# Mutating a minibinder against a bacterial FCP1 homology domain

The starting design is a 74-residue minibinder that lays one strand and one helix against a bacterial FCP1 homology domain-containing protein.

Target sequence: MKIAFDIDDTILIPSVARFGVNAPNHDTIQIYKWFQNQGCEMILWSGSGVDWARTWGNEFELQPFEVRVKEKSNDIDIAFDDCDVDLAKVNVRVKRVNNSISRKEWNKTKHN

Starting design: MAVRFSAEQQEALRSAFGIDMDIEITITDPDGERATVKGHMTREDLEPVLRVLREIADELERSDRRRRRRRRRR

Backbone model:
């Protein structure tokens, strides 16, 4: 079974977002690792290019993975993305809140 | 024809509230009809939801194989 993950706003929280740091999205990385631990073939891709996907896959220590050009493929079973895409048999949109405080900031505020 | 979400699959996906992400799961059959389930996923419910996703993908692969064989026979 082949499982693909987008980079921007899926695995990666980009530095242009709040708090100015390129950071891992731990929630989606947990999903990634769950499928990987099931013996699935992991694929990383990005509209920003294969080098971008490879860089963040390595930086977040997500090996083993294959890097592909981001395009629809008949052999990809599930695709995780922050956008509505038609790239795999099952497309799962995971959406972060871009126009409000981050979930981390919100949780910090609630505890105080 | 693509596999539709079962009532149990829809219930499992809807019960996955509380993780810090909104999810939307979409399957499009060859006739262009879409089936979409929206929900919110929790850390406690993560594994059950991911098992449902894997099950759906496996069923769609089986369905595609059966449909390809029917088309070849005319």
């Amino acid at each position: 079974m082949k499982i693909a993950f987008d980079i921007d706003d899926t695995i990666l929280i980009p530095s242009v977002a709040r708090f100015g740091v390129n950071a891992p999205n731990h929630d989606t990385i947990q999903i990634y690792k769950w499928f990987q631990n099931q013996g699935c073939e992991m694929i990383l891709w990005s509209g920003s290019g294969v080098d971008w996907a490879r860089t963040w896959g390595n930086e977040f220590e997500l090996q083993p993975f294959e890097v592909r050009v981001k395009e629809k493929s008949n052999d990809i079973d599930i695709a995780f993305d922050d956008c509505d895409v038609d790239l795999a048999k099952v497309n799962v949109r995971v959406k972060r809140v871009n126009n409000s405080i981050s979930r981390k900031e919100w949780n910090k505020t609630k505890h105080n | 024809m693509a596999v539709r979400f079962s009532a149990e699959q829809q219930e499992a996906l809807r019960s996955a509230f509380g993780i810090d992400m909104d999810i939307e799961i979409t399957i499009t059959d060859p006739d262009g009809e879409r089936a979409t389930v929206k929900g919110h996923m929790t850390r406690e419910d993560l594994e059950p939801v991911l098992r449902v996703l894997r099950e759906i993908a496996d069923e769609l692969e089986r369905s595609d194989r059966r449909r390809r064989r029917r088309r070849r026979r005319r």

The binder's first strand extends a target sheet, with D22, E24 and T26 forming backbone hydrogen bonds to target K95, R93 and N91. Its second helix sets L46, L50, L53 and A57 along a hydrophobic surface that includes target I31, W34, F35, I78, F80 and V92. Nearby, binder I19 and M21 rest on target D27.

All structures and binding effects here come from computation, with no experiment behind them. Each mutant is built on, and compared with, the best design so far, called the incumbent. Mutations always refer to the binder.

## F5P/L50G/D64E

Computed binding goes up sharply with F5P/L50G/D64E, and this mutant becomes the incumbent. In the second helix, L50 lies against target I31, W34 and F35, whereas glycine only grazes the two aromatics. Elsewhere, binder F17 gains target H26, binder M41 reaches target I31, and the D20 backbone bonds to target D27. Removing bulk may let the binder settle differently, but P5 and E64, though without steady contacts, could also contribute.

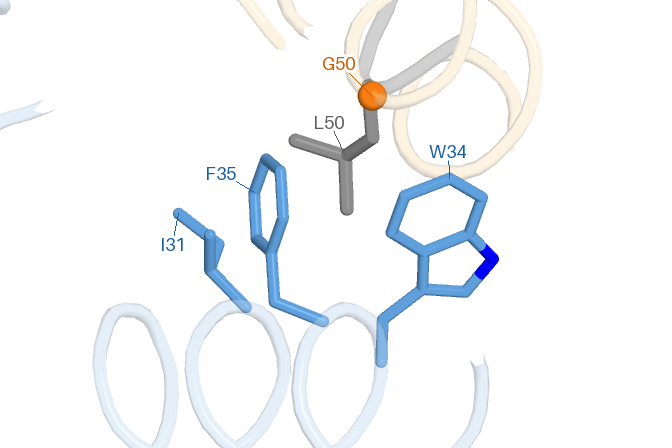
L50G beside target I31, W34 and F35, with the old side chain gray, the new one orange and target residues blue. Only one of the repeated predictions is pictured each time, with dashes for its possible hydrogen bonds; the text follows the consensus of the predictions, so the two can differ.

## D20E/R43N/L60V

The predicted effect of D20E/R43N/L60V is strongly negative. Loop residue 20 loses its backbone hydrogen bond to target D27, and the shorter N43 no longer bonds to target Q30. V60 keeps leucine's contact with target K89, so the polar losses are the more visible explanation.

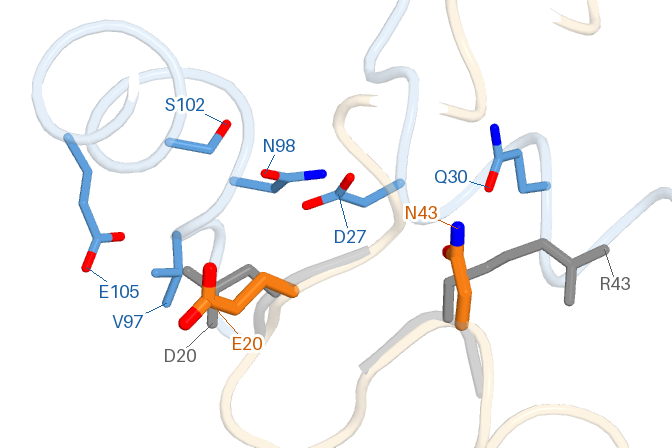
D20E and R43N with target D27, Q30, V97 and N98.

## F17N/I19Y/M21Y/E24Y

F17N/I19Y/M21Y/E24Y ranks far lower, and the model cannot place it reliably. In the incumbent, F17 touches target H26 and I101, I19 touches D27 and Q30, M21 fits against D27, I31 and V94, and E24 pairs with R93. Tyrosines at 19 and 21 may crowd this closely packed region.

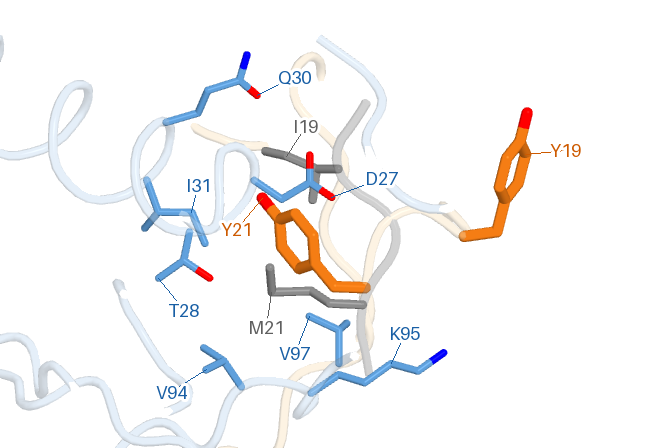
M21Y and I19Y near target D27, Q30, I31 and V94.

## F17S/I19N/R43Y

F17S/I19N/R43Y is predicted to impair binding severely, leaving the binding mode uncertain. Small polar residues replace the hydrophobic pair covering target H26, D27 and Q30, while tyrosine replaces the arginine bonded to Q30. Together they probably loosen the hold on this target helix.

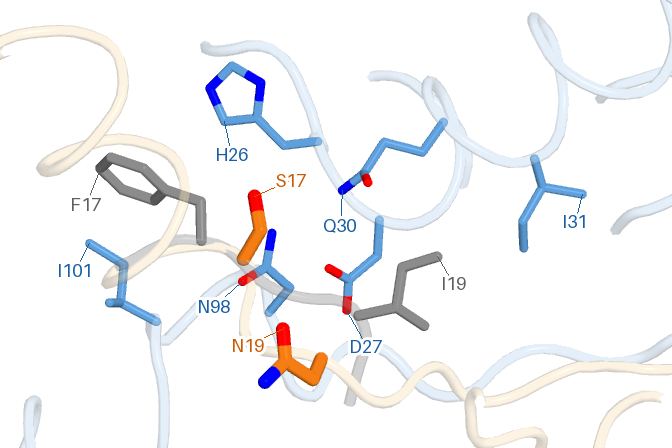
F17S and I19N, overlaid on the incumbent's pose, near target H26, D27 and Q30.

## G50E/L53G/E61Q

Computed binding drops steeply for G50E/L53G/E61Q, with no dependable placement. The second helix gains a charge beside target W34 and F35, loses the leucine covering F35 and V92, and gives up the acid that forms a salt bridge with K89. Any of these could be costly.

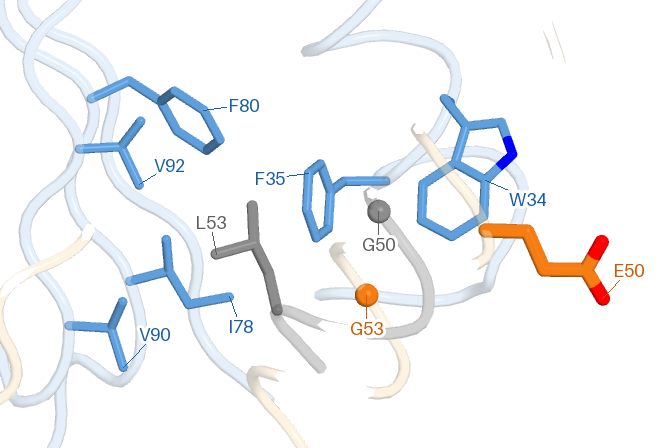
L53G and G50E, superposed on the incumbent's pose, facing target W34, F35 and V92.

## M21S/R54I/A57V

M21S/R54I/A57V is predicted to be deleterious. Serine gives up methionine's packing on target D27, I31 and V94, and the neighboring D20 loses its bond to D27. I54 retains target M1, W34 and F35 but not Q38, while V57 adds target D77 to alanine's contacts. The vacated space at 21 is a plausible cause, though it is not tested alone.

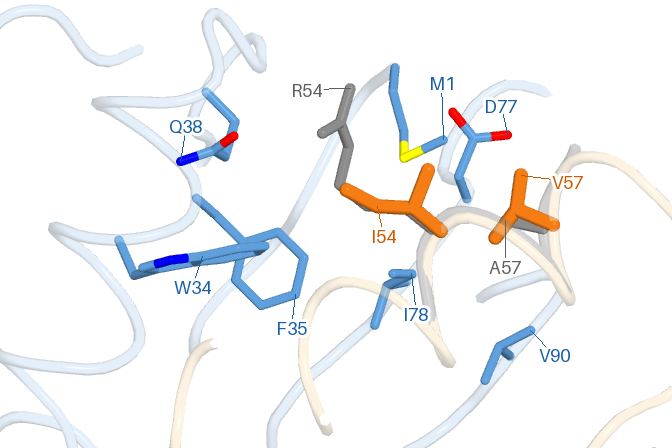
R54I and A57V with target M1, W34, F35, Q38, D77 and I78.

## D20I/R54Y/L60Q

D20I/R54Y/L60Q has a large negative predicted effect, and its position on the target is unresolved. Branched isoleucine may reshape the loop that bonds to target D27. A rigid tyrosine may fit poorly where R54 threads past target M1, W34, F35 and Q38, and glutamine replaces the leucine resting on K89.

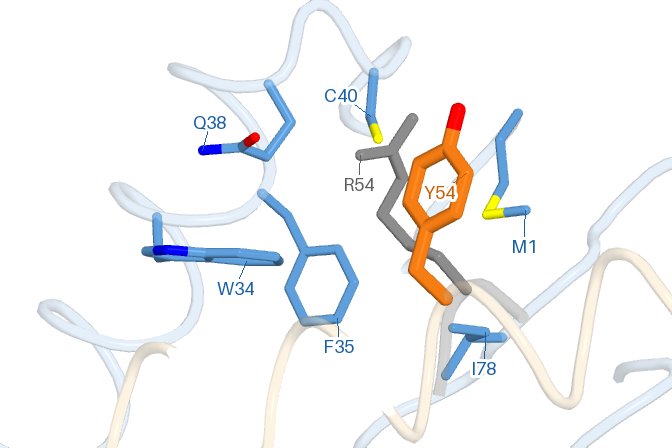
R54Y among target M1, W34, F35 and Q38.

## F17V/I27Q/R51Y

F17V/I27Q/R51Y ranks lower. V17 only brushes target H26 and E105, where phenylalanine lies firmly on H26 and I101. Strand residue Q27 loses a light contact with target V90, and binder T28 loses its backbone bond to target K89. Y51 stays on target W34 as arginine does, which points more toward the other two mutations.

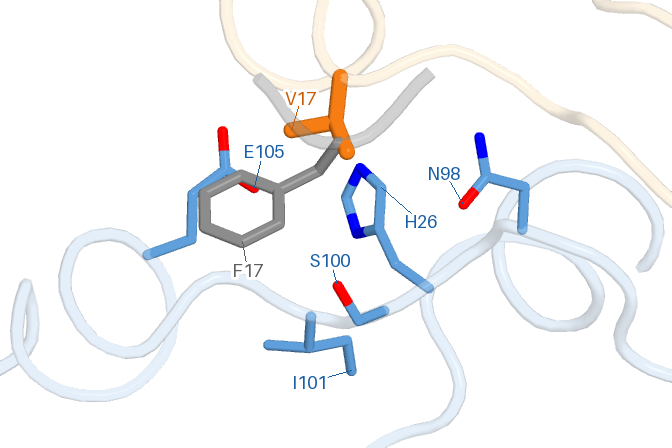
F17V near target H26, I101 and E105.

## D22G/R51K/E64T

With D22G/R51K/E64T, computed binding goes down substantially. G22 keeps the backbone bond to target K95 but loses the side-chain packing, and binder I19 comes away from target D27 and Q30. K51 still meets target W34, and position 64 remains out of steady contact. Glycine's flexibility may unsettle the strand and the loop before it.

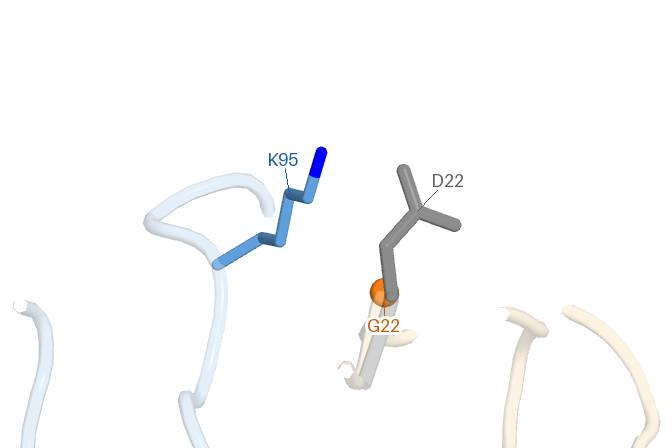
D22G beside target K95.

## D22G/I25K/E47D

D22G/I25K/E47D ranks far below the incumbent and yields no trustworthy complex. Besides the glycine opposite target K95, it puts a charge where I25 covers target V92 and shortens the helix residue lying on W34. Burying lysine against valine would be expected to be expensive.

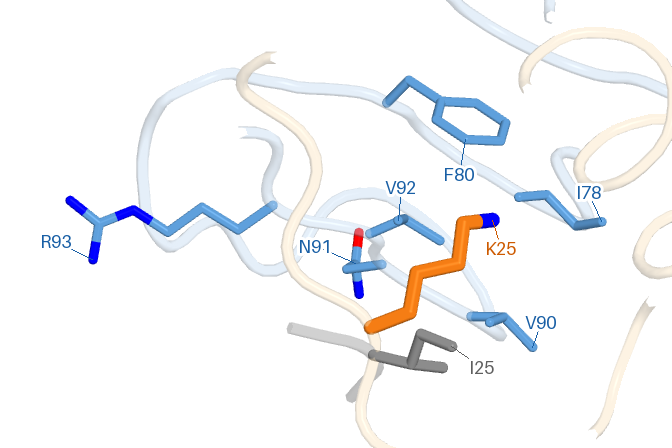
I25K, laid onto the incumbent's pose, near target F80, V90 and V92.

## L53Q/L60F/E64K

L53Q/L60F/E64K is predicted to be highly deleterious, with no well-defined docking. Glutamine brings an amide to the nonpolar patch at target F35 and V92, which offers it few hydrogen-bond partners. The bulkier F60 and positive K64 may also disturb the helix near target K89.

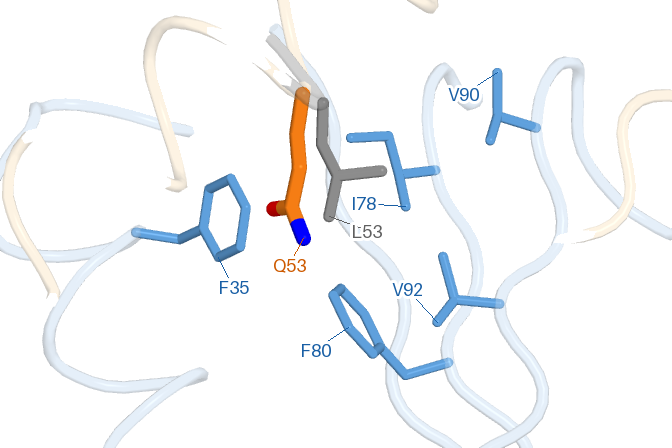
L53Q facing target F35, I78, F80 and V92.

## D20I/E24D/E47D

The predicted effect of D20I/E24D/E47D is markedly negative, and the arrangement of the complex is uncertain. The loop by target D27 again receives isoleucine, and the acids lying on target R93 and W34 each lose a methylene. Aspartate preserves charge, but it has less reach and generally favors strands and helices less than glutamate.

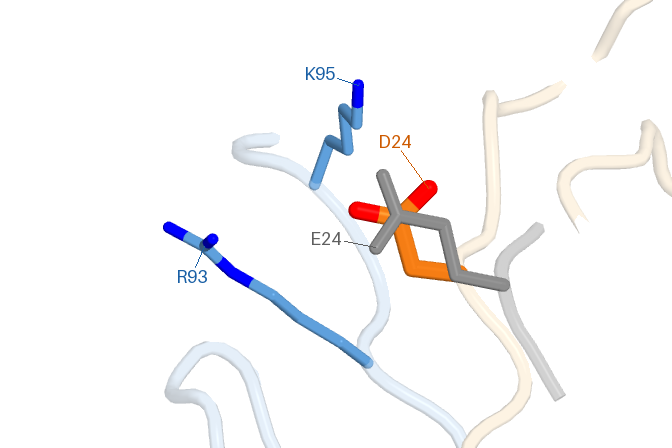
E24D next to target R93 and K95.

## E24M/T26Y/R54I/A57M

E24M/T26Y/R54I/A57M is predicted to impair binding greatly, and no reliable binding mode emerges. The strand residues paired with target R93 and N91 both change, as do the helix residues over target M1. Methionine may be too long for alanine's place by target I78, but the causes cannot be separated.

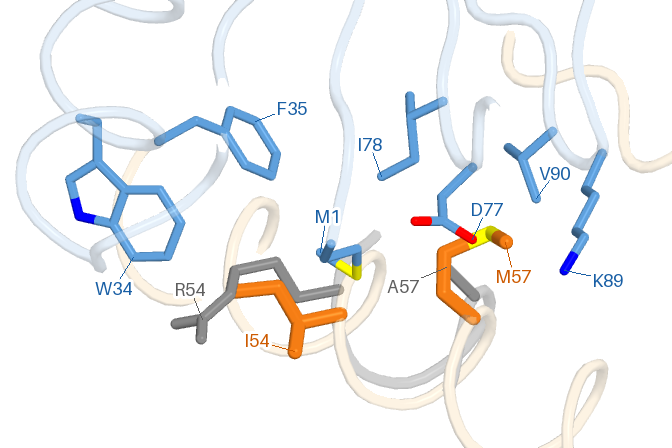
R54I and A57M near target M1, W34, F35 and I78.

## I25V/I56Y

Computed binding falls a long way with I25V/I56Y. The direct contacts explain little: V25 still sits on target V92, and Y56, like isoleucine, just skims target V90. Binder F17, T28 and A57 lose contacts with target H26, K89 and M1, respectively, so altered packing between strand and helix may shift the wider interface.

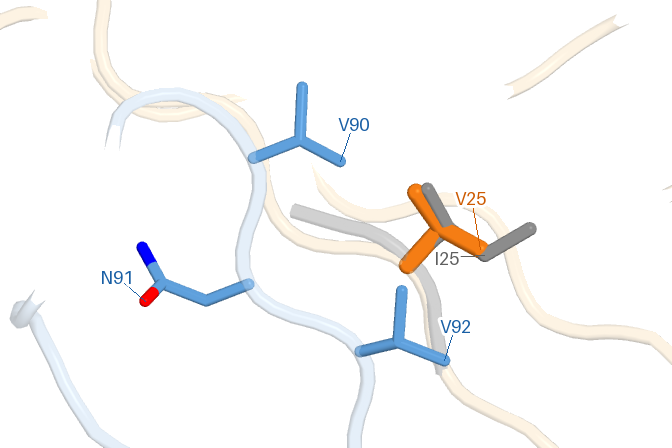
I25V opposite target V90, N91 and V92.

## G18D/E24Y/L53I

G18D/E24Y/L53I ranks much lower and cannot be positioned with confidence. Aspartate restricts a glycine loop and brings negative charge near target D27, while tyrosine removes the acid beside target R93. Isoleucine stays hydrophobic, but its branching near the backbone may suit target F35 and V92 less well than leucine's shape.

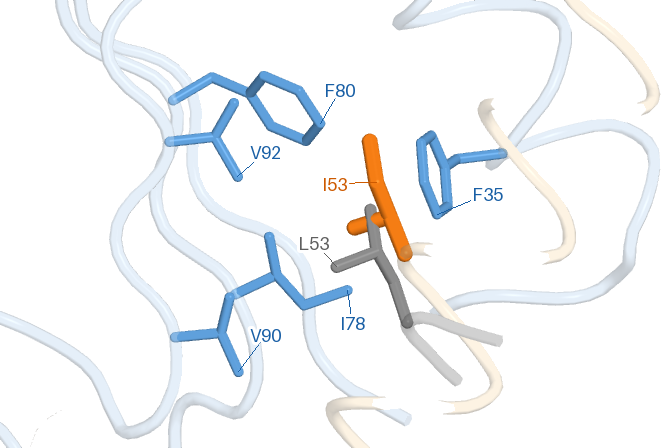
L53I against target F35, F80 and V92.

## Q9K/E11D/R54L

Q9K/E11D/R54L is predicted to improve binding and becomes the incumbent. L54 keeps arginine's packing on target M1, W34, F35 and Q38, without the hydrogen bond to Q38. Binder F17 and R43 lose their contacts with target H26 and Q30. Leucine may suit this largely nonpolar pocket, though the first-helix mutations, which make no steady contacts, could act indirectly. Mutants carrying isoleucine or tyrosine here rank lower, so shape may matter too.

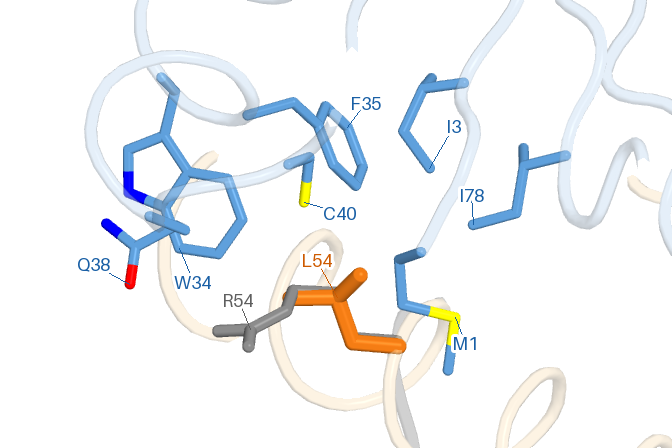
R54L surrounded by target M1, W34, F35 and Q38.

## E8A/Q10A/A12L/I27Y

The predicted effect of E8A/Q10A/A12L/I27Y is positive, so it is carried forward. Y27 lies on target V90, as isoleucine now does. Binder R43 regains its bond to target Q30, although E24 loses its packing on target R93 and binder T28 its bond to target K89. The other three mutations are off the interface and might stabilize the first helix; the contacts give no clear explanation.

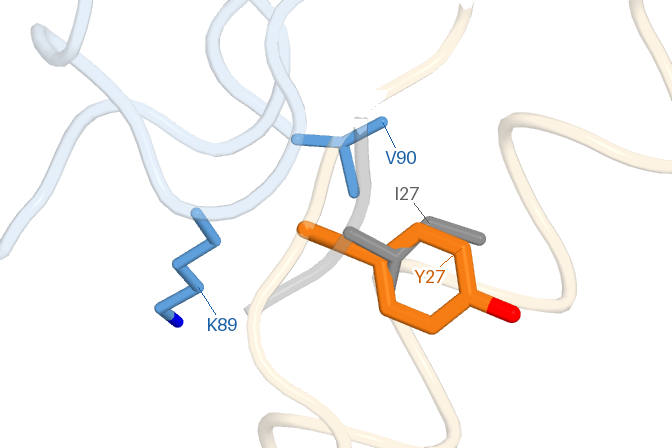
I27Y beside target K89 and V90.

## R14A/L46T

Computed binding goes down with R14A/L46T. Position 14 has no steady target contact as either residue. In the second helix, T46 keeps target I31 and W34 and adds a hydrogen bond to Q30, but binder I19 and R43 lose Q30, and D20 loses its bond to target D27. Threonine may displace better interactions while covering less hydrophobic surface.

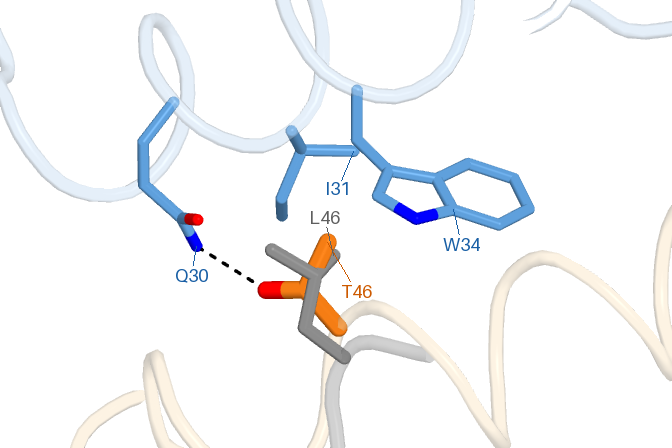
L46T with target Q30, I31 and W34.

## R14A/M21L

R14A/M21L is predicted to be beneficial and replaces the incumbent. L21 keeps target D27 and trades methionine's contacts with I31 and V94 for R96. Binder E61 also comes close to the like-charged target D77. Since R14A is shared with the previous mutant, the difference between them lies at 21 and 46, though R14A's own effect is unknown. Leucine may offer a useful size between serine and tyrosine.

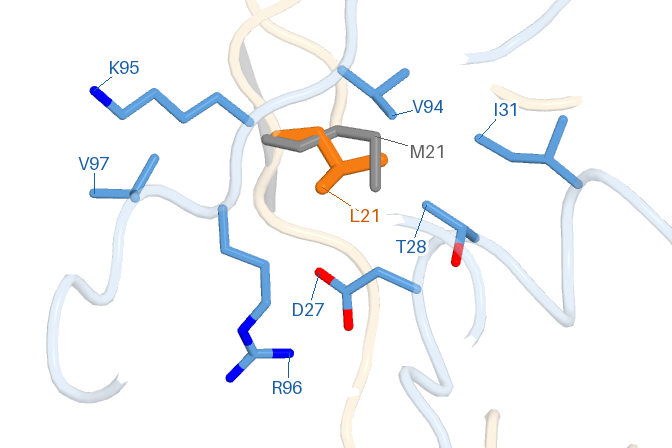
M21L among target D27, I31, V94 and R96.

## What the target wants from a binder

The best design combines F5P/L50G/D64E, Q9K/E11D/R54L, E8A/Q10A/A12L/I27Y and R14A/M21L. Its computed binding is far above the starting design's, and its interface is predicted with confidence.

Final design: MAVRPSAAKADLLASAFGIDLDIEITYTDPDGERATVKGHMTREDLEPVGRVLLEIADELERSERRRRRRRRRR

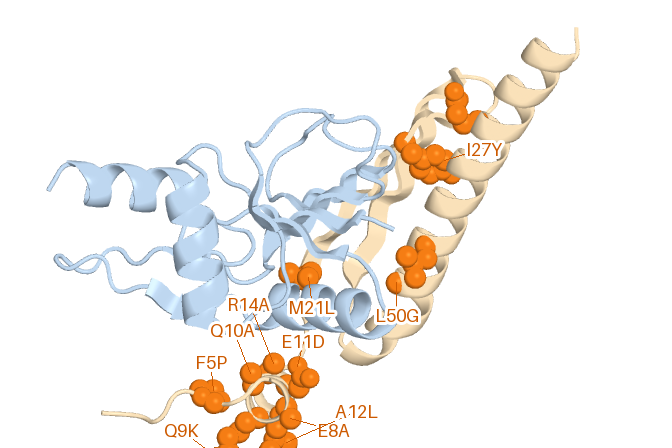
The final complex, with the target pale blue, the binder pale orange and side chains that differ from the start as orange spheres.

Because the mutations come in groups, each positional preference is an inference. The predictions favor an intact strand, with binder D22, E24 and T26 paired to target K95, R93 and N91, and hydrophobic I25 and Y27 on target V92 and V90. Leading into that strand, they favor aromatic F17 on target H26, flexible G18, aliphatic I19 and L21 around target D27, and D20 bonded through its backbone. Binder R43 supplies a long hydrogen-bond donor for target Q30.

Along the second helix, they favor leucines at 46, 53 and 54 over the target's hydrophobic surface, centered on W34 and F35, with small residues at 50 and 57. The long side chains of binder E47 and R51 lie on target W34, while L60 and the acidic E61 engage target K89.

The predictions argue against polar or charged residues on the hydrophobic surface, glycine in the pairing strand, and aromatic bulk at binder positions 19, 21, 54 or 56. Even conservative swaps such as leucine to isoleucine or glutamate to aspartate call for care, since both appear at interface positions in mutants with much weaker computed binding.